# A minibinder for a DinB-like protein from Agrococcus

The surface this binder covers spans several helices and neighbouring loops of a DinB-like domain-containing protein from Agrococcus, and mixes hydrophobic and charged side chains. The 65-residue minibinder meets it with a long N-terminal loop and two helices.

Target sequence: METKERLIAAIALFDAEVQDAADNIGLQSACSEWTIGELIRHVVHVQRELTLRLLAGQEPGRMQGMIDVNDYAAVQEWDAVRDELRAALESADADQITNRFTLPALDMTLHAWDVRGGLVHVGLTEPLEFDSRTLTWLEAFKKHAPEELIRKPAMFAAEVPAADDASPTARYMAWAGRPQPFASVE

Starting binder: MKKNLFSKGGILGPESKEQWDVLEALEDLILKKISLDGKGEMNEESKKKIKEMADEVKAKIEALE

Every structure and outcome here comes from computation, not from measurement. All mutations are in the binder, and each variant is compared with the parent sequence, the best design up to that point.

## Along the binder's first helix

Do p.Leu5Glu, p.Glu24Leu, p.Ile30Leu and p.Val57Leu together compromise recognition of the target? Yes, predicted recognition is severely compromised. In the parent sequence, binder Glu24 forms a salt bridge with target Arg100, and Ile30 nestles against target Phe141, His144, Ala145 and Pro146. The variant cannot be placed reliably, so contacts do not identify the cause.

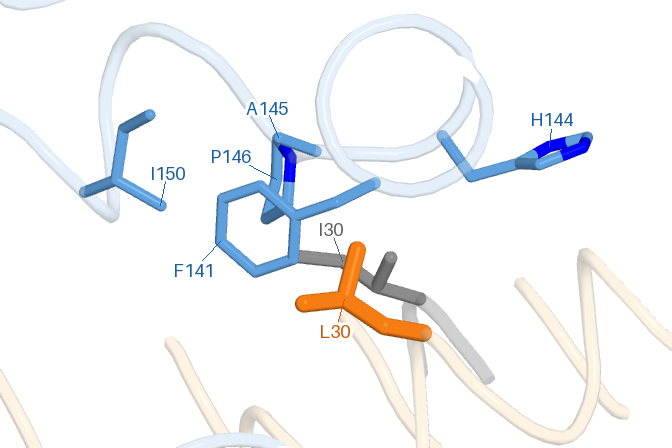
The p.Ile30Leu site near target Phe141, His144 and Pro146, with the old side chain gray, the new one orange and target residues blue. Only one of the repeated predictions is pictured each time, with dashes for its possible hydrogen bonds; the text counts only contacts that most of the models share.

Does pairing p.Ile11Ala with p.Ile34Tyr improve binding? No, predicted binding is worse. Binder Ile11 originally touches target Leu110, His111 and Arg178, while Ile34 rests on target Ala140 and His144. Alanine may give up packing and tyrosine may crowd its site, but the variant's placement is too uncertain to tell.

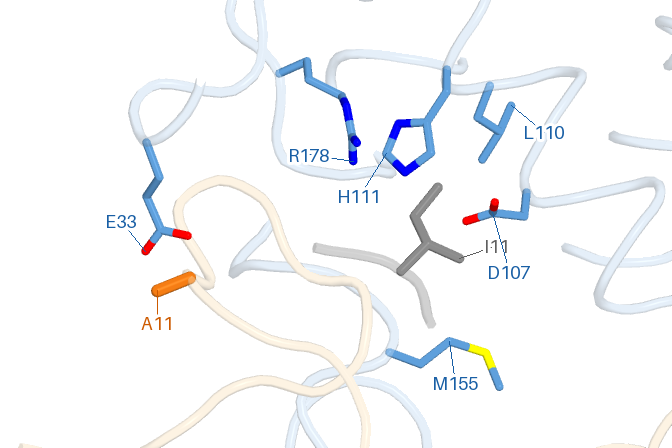
The p.Ile11Ala site near target Leu110, His111 and Arg178, with the variant laid onto the earlier design's pose.

True or false: a variant with p.Glu15Asp and p.Glu27Ile binds about as well as the parent sequence? False; it is predicted to bind better. Binder residue 15 stays against target Gln64. Residue 27 gives up hydrogen bonds to the target backbone at Thr102 and Leu103, and now lies against Thr102 and Phe141. A hydrocarbon plausibly suits this greasy patch better than a carboxylate, though the binder also moves and neither mutation is tested alone. Both are carried forward.

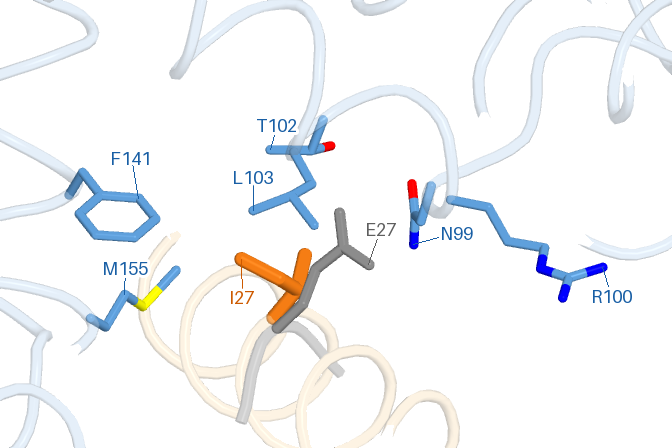
The p.Glu27Ile site with target Thr102, Leu103 and Phe141.

Will p.Ile34Thr let the binder engage the target more strongly? No, less strongly, according to the prediction. Isoleucine sits firmly on target Ala140 and His144, whereas the smaller, more polar threonine only grazes them, which probably costs packing. A distant hydrogen bond from the binder's Leu5 backbone to target His42 also disappears.

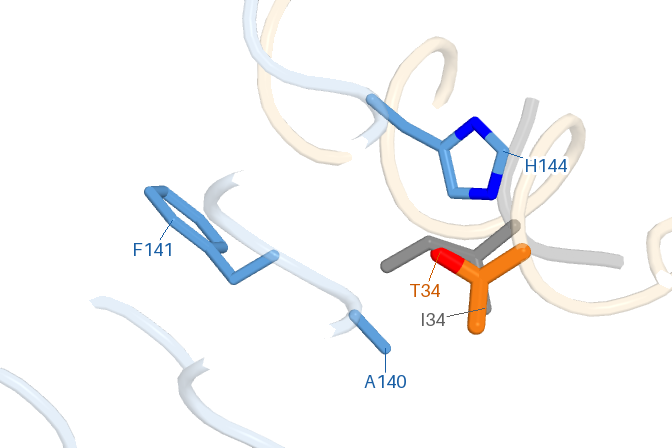
The p.Ile34Thr site with target Ala140, Phe141 and His144.

So if I introduce p.Glu24Phe, does binding go down? No, predicted binding goes up. The salt bridge to target Arg100 goes, but the ring still touches that arginine and also reaches target Leu50, Pro60 and Leu103. Covering this hydrophobic surface seems worth more than the charge pair. Binder Trp20 also gains a hydrogen bond to the backbone of target Gly61. Phe24 joins the parent sequence.

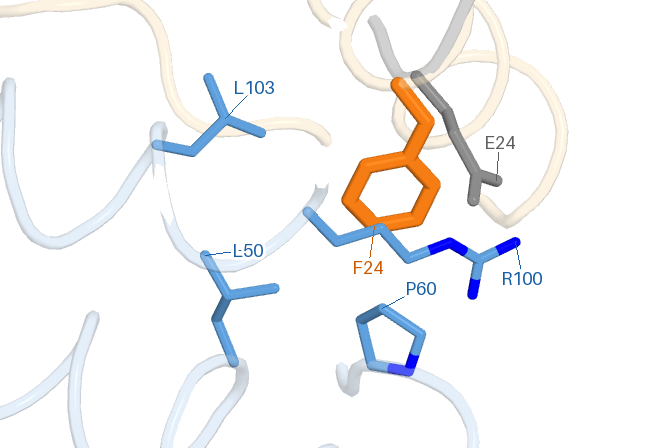
The p.Glu24Phe site with target Leu50, Pro60, Arg100 and Leu103.

## Where the loop and both helices meet the target

Do p.Gly10Gln and p.Phe24Asn compromise recognition? Yes, in the prediction they do. In the binder's loop, Gln10 picks up target Ala157, but Asn24 loses target Leu50, Pro60 and Leu103 and scarcely reaches Arg100. Uncovering that patch is a likely cost, although the glutamine could contribute.

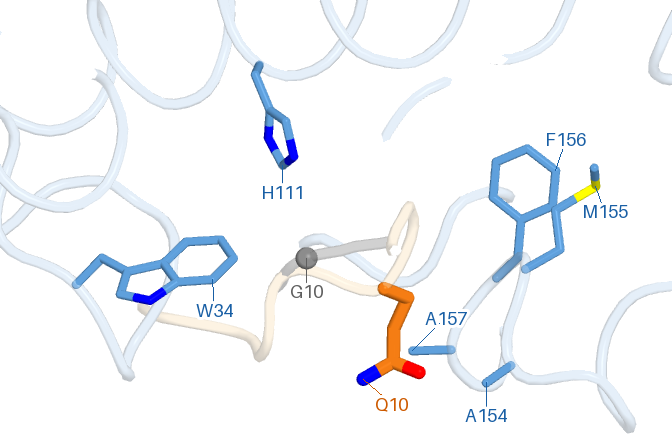
The p.Gly10Gln site with target His111, Ala154 and Ala157.

Does combining p.Ile27Tyr with p.Ile61Val improve binding? No, the predicted effect is roughly neutral. Binder Tyr27 keeps target Thr102, Leu103, Phe141 and Met155, trading Asn99 for Leu106, so this site appears to have room for a ring. On the binder's second helix, residue 61 swaps target Pro153 for Lys152.

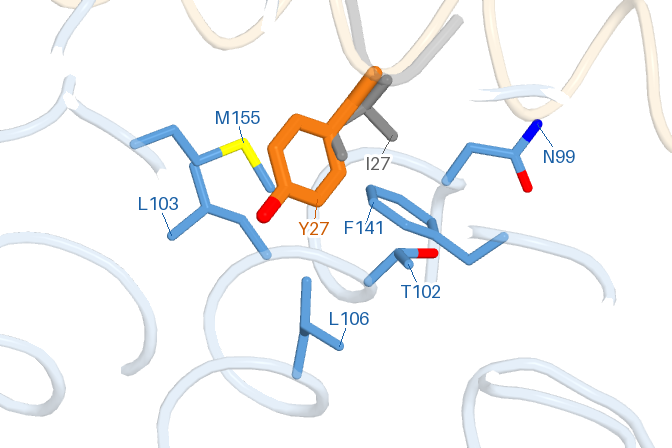
The p.Ile27Tyr site with target Leu103, Leu106, Phe141 and Met155.

Is it true that the p.Lys58Leu variant and the parent sequence bind about equally? True, as modelled. On the second helix, leucine settles against target Leu149, which lysine only brushes. The added hydrophobic contact apparently matters too little to register, and Lys58 stays.

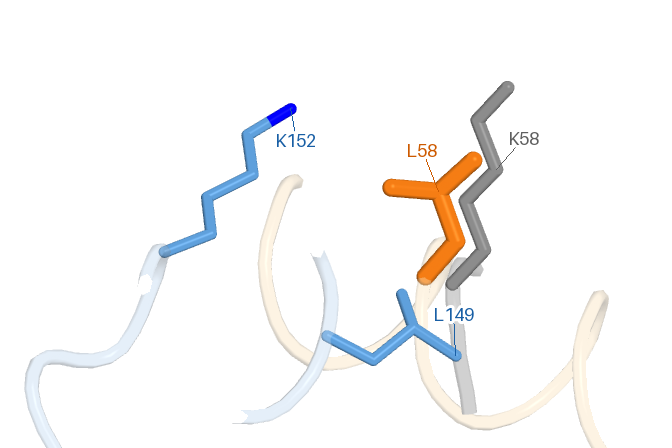
The p.Lys58Leu site with target Leu149 and Lys152.

Will p.Lys3His, p.Leu5Gln, p.Gly10Leu and p.Leu23Met let the binder engage more strongly? No, it is predicted to engage about as strongly. Binder Leu10 reaches target Asp107, Leu110, Met155 and Phe156, but Met23 lacks the old leucine's contact with target Leu103. Residues 3 and 5 contribute little before or after. Gains and losses may cancel.

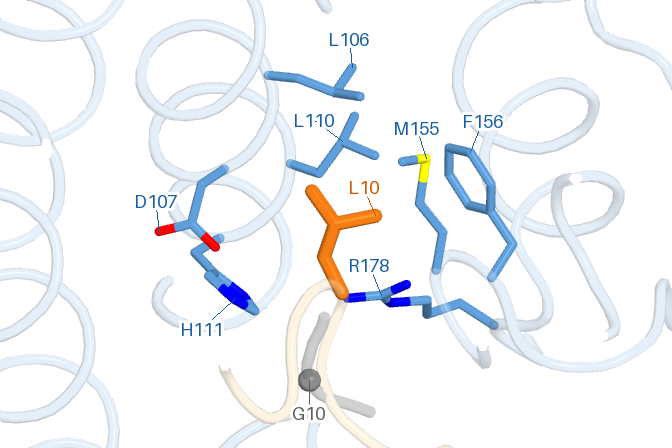
The p.Gly10Leu site with target Asp107, Leu110, Met155 and Phe156.

If I introduce p.Pro14Phe, p.Phe24Glu, p.Ile30Ser and p.Lys58Phe, does binding go down? Yes, predicted binding drops sharply, and no dependable arrangement of the complex emerges. Glu24 undoes an earlier gain, and serine is probably too small and polar to replace Ile30 against target Phe141 and Pro146. The damage cannot be assigned to one mutation.

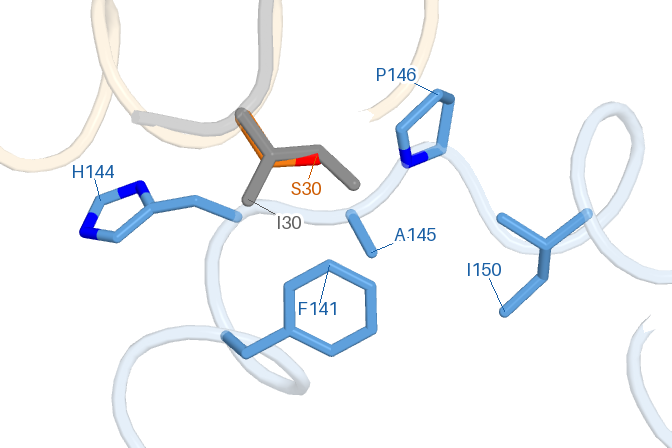
The p.Ile30Ser site with target Phe141, His144, Ala145 and Pro146.

## The N-terminal loop and the helix that follows

Do p.Asn4Gln, p.Gly10Phe, p.Gly13Gln and p.Phe24Leu compromise recognition? No, predicted recognition improves. Where glycine offers almost nothing, binder Phe10 lies against target Leu106, Asp107, His111, Met155 and Phe156. Gln13 meets target Trp34, Gln4 skims Pro179, and Leu24 keeps only Arg100. The binder resettles, bringing its Phe6 onto target Gln28, Ser29 and Ala30. A better-seated loop is a plausible explanation, though no mutation is isolated. All four enter the parent sequence.

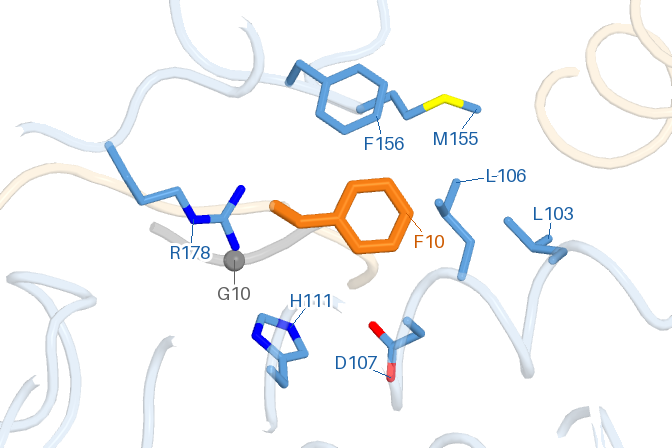
The p.Gly10Phe site with target Leu106, Asp107, His111, Met155 and Phe156.

Does p.Lys8Glu improve binding? No, it is computed to be roughly neutral. Lysine hovers near target Ser32 and Glu33, and glutamate near Ser32, Lys152 and Arg178. Neither makes firm contact, which may be why reversing the charge matters little.

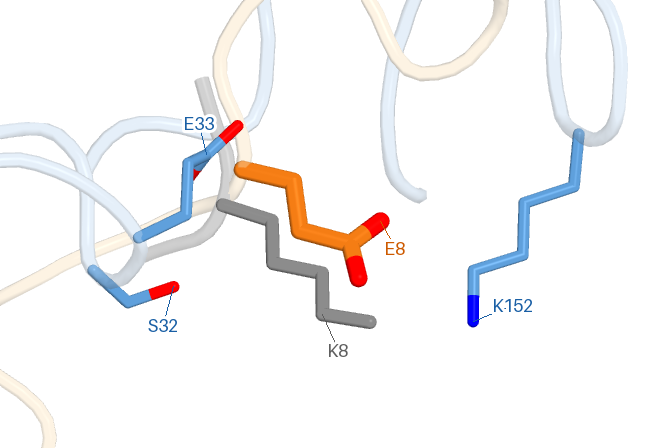
The p.Lys8Glu site with target Ser32, Glu33 and Lys152.

True or false: p.Lys8Glu together with p.Leu24Phe leaves binding about the same? True, in the prediction. Binder Glu8 now forms a salt bridge with target Lys152, and Phe24 regains target Leu50, Pro60 and Leu103. However, binder Asp28 loses its salt bridge to target Arg100, and Trp20 loses Leu103. With this loop, leucine and phenylalanine seem similarly acceptable at position 24, and the parent sequence is retained.

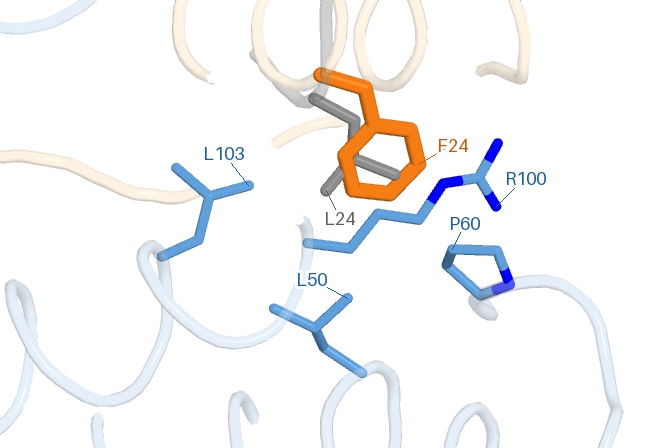
The p.Leu24Phe site with target Leu50, Pro60, Arg100 and Leu103.

Will p.Gln13Thr, p.Pro14His, p.Asp15Ser and p.Ile30Asn strengthen the binder's hold? No, the predicted hold is far weaker. Binder Thr13 lets go of target Trp34, and the backbone hydrogen bond with target Met63 passes from residue 14 to 15. Asn30 hydrogen-bonds to the backbone of target Phe141 but abandons Ala145 and Pro146. The binder shifts, and its Phe6 and Ser7 lose contacts, so both loop and helix may be at fault.

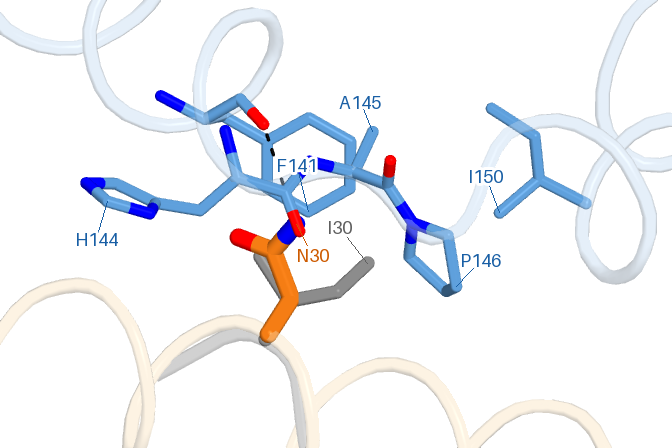
The p.Ile30Asn site with target Phe141, His144, Ala145 and Pro146.

So if I introduce p.Ser7Phe, p.Phe10Gln, p.Trp20Tyr and p.Ile30Val, does binding go down? Yes, it is predicted to fall steeply. As the binder repositions, Phe7 touches target Glu33 and Trp34 but lacks serine's hydrogen bonds to the target backbone at Ala30, Ser32 and Gly177. Gln10 makes only glancing contacts, Tyr20 loses target Met63 and the Gly61 hydrogen bond, and Val30 no longer reaches target Pro146. These losses probably add up.

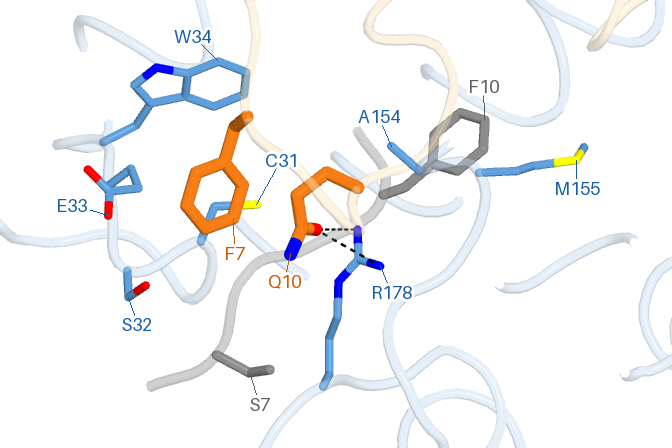
The p.Phe10Gln and p.Ser7Phe sites with target Ser32, Glu33, Trp34 and Met155.

Do p.Lys8Leu and p.Gln13Ile compromise recognition? Yes, predicted recognition suffers. The backbone of binder Leu8 gains a hydrogen bond to target Arg178, but residue 13 moves from target Trp34 to His45. In the altered arrangement, binder Phe6 leaves target Gln28, Ser29 and Ala30, suggesting that the loop is less well seated.

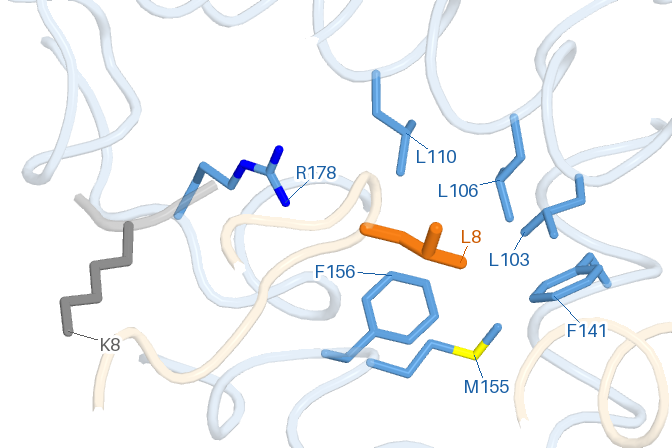
The p.Lys8Leu site with target Met155, Phe156 and Arg178, with the old binder laid onto the new pose.

## The whole interface

The best design carries p.Asn4Gln, p.Gly10Phe, p.Gly13Gln, p.Glu15Asp, p.Glu24Leu and p.Glu27Ile. It is predicted to bind far better than the starting binder, and its interface is modelled with confidence.

Final binder: MKKQLFSKGFILQPDSKEQWDVLLALIDLILKKISLDGKGEMNEESKKKIKEMADEVKAKIEALE

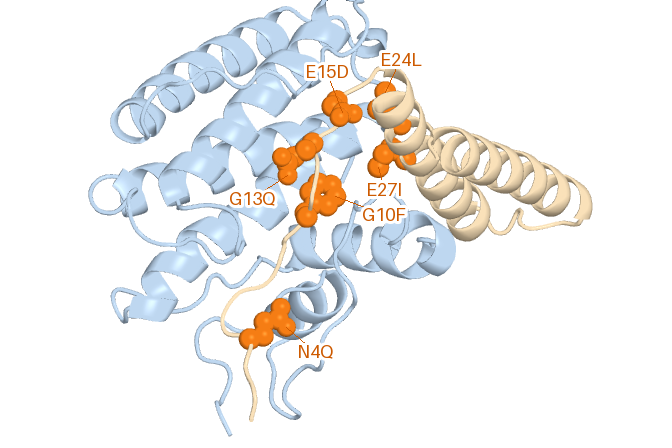
The final complex, with the target pale blue, the binder pale orange and side chains that differ from the start as orange spheres.

The predictions favor a hydrophobic face on the binder's first helix: Trp20 against target Leu50, Pro60 and Met63, leucine or phenylalanine at 24 beside target Arg100, and isoleucine or tyrosine at 27 against target Leu103 and Phe141. They favor keeping Ile30 and Ile34 on either side of target His144. Every variant that changes Ile30 fares far worse, though always with other mutations present.

In the binder's loop, the favored combination has Phe6 against target residues 28 to 30, Ser7 hydrogen-bonded to the target backbone, Phe10 against target Leu106, Met155 and Phe156, and Gln13 on target Trp34. Binder position 8 tolerates either charge, and leucine at 58 adds no clear benefit.

The predictions argue against small polar residues at binder positions 24, 30 and 34, against glutamate at 24 and probably at 27, and against loop changes that pull Phe6 and Ser7 away from the target.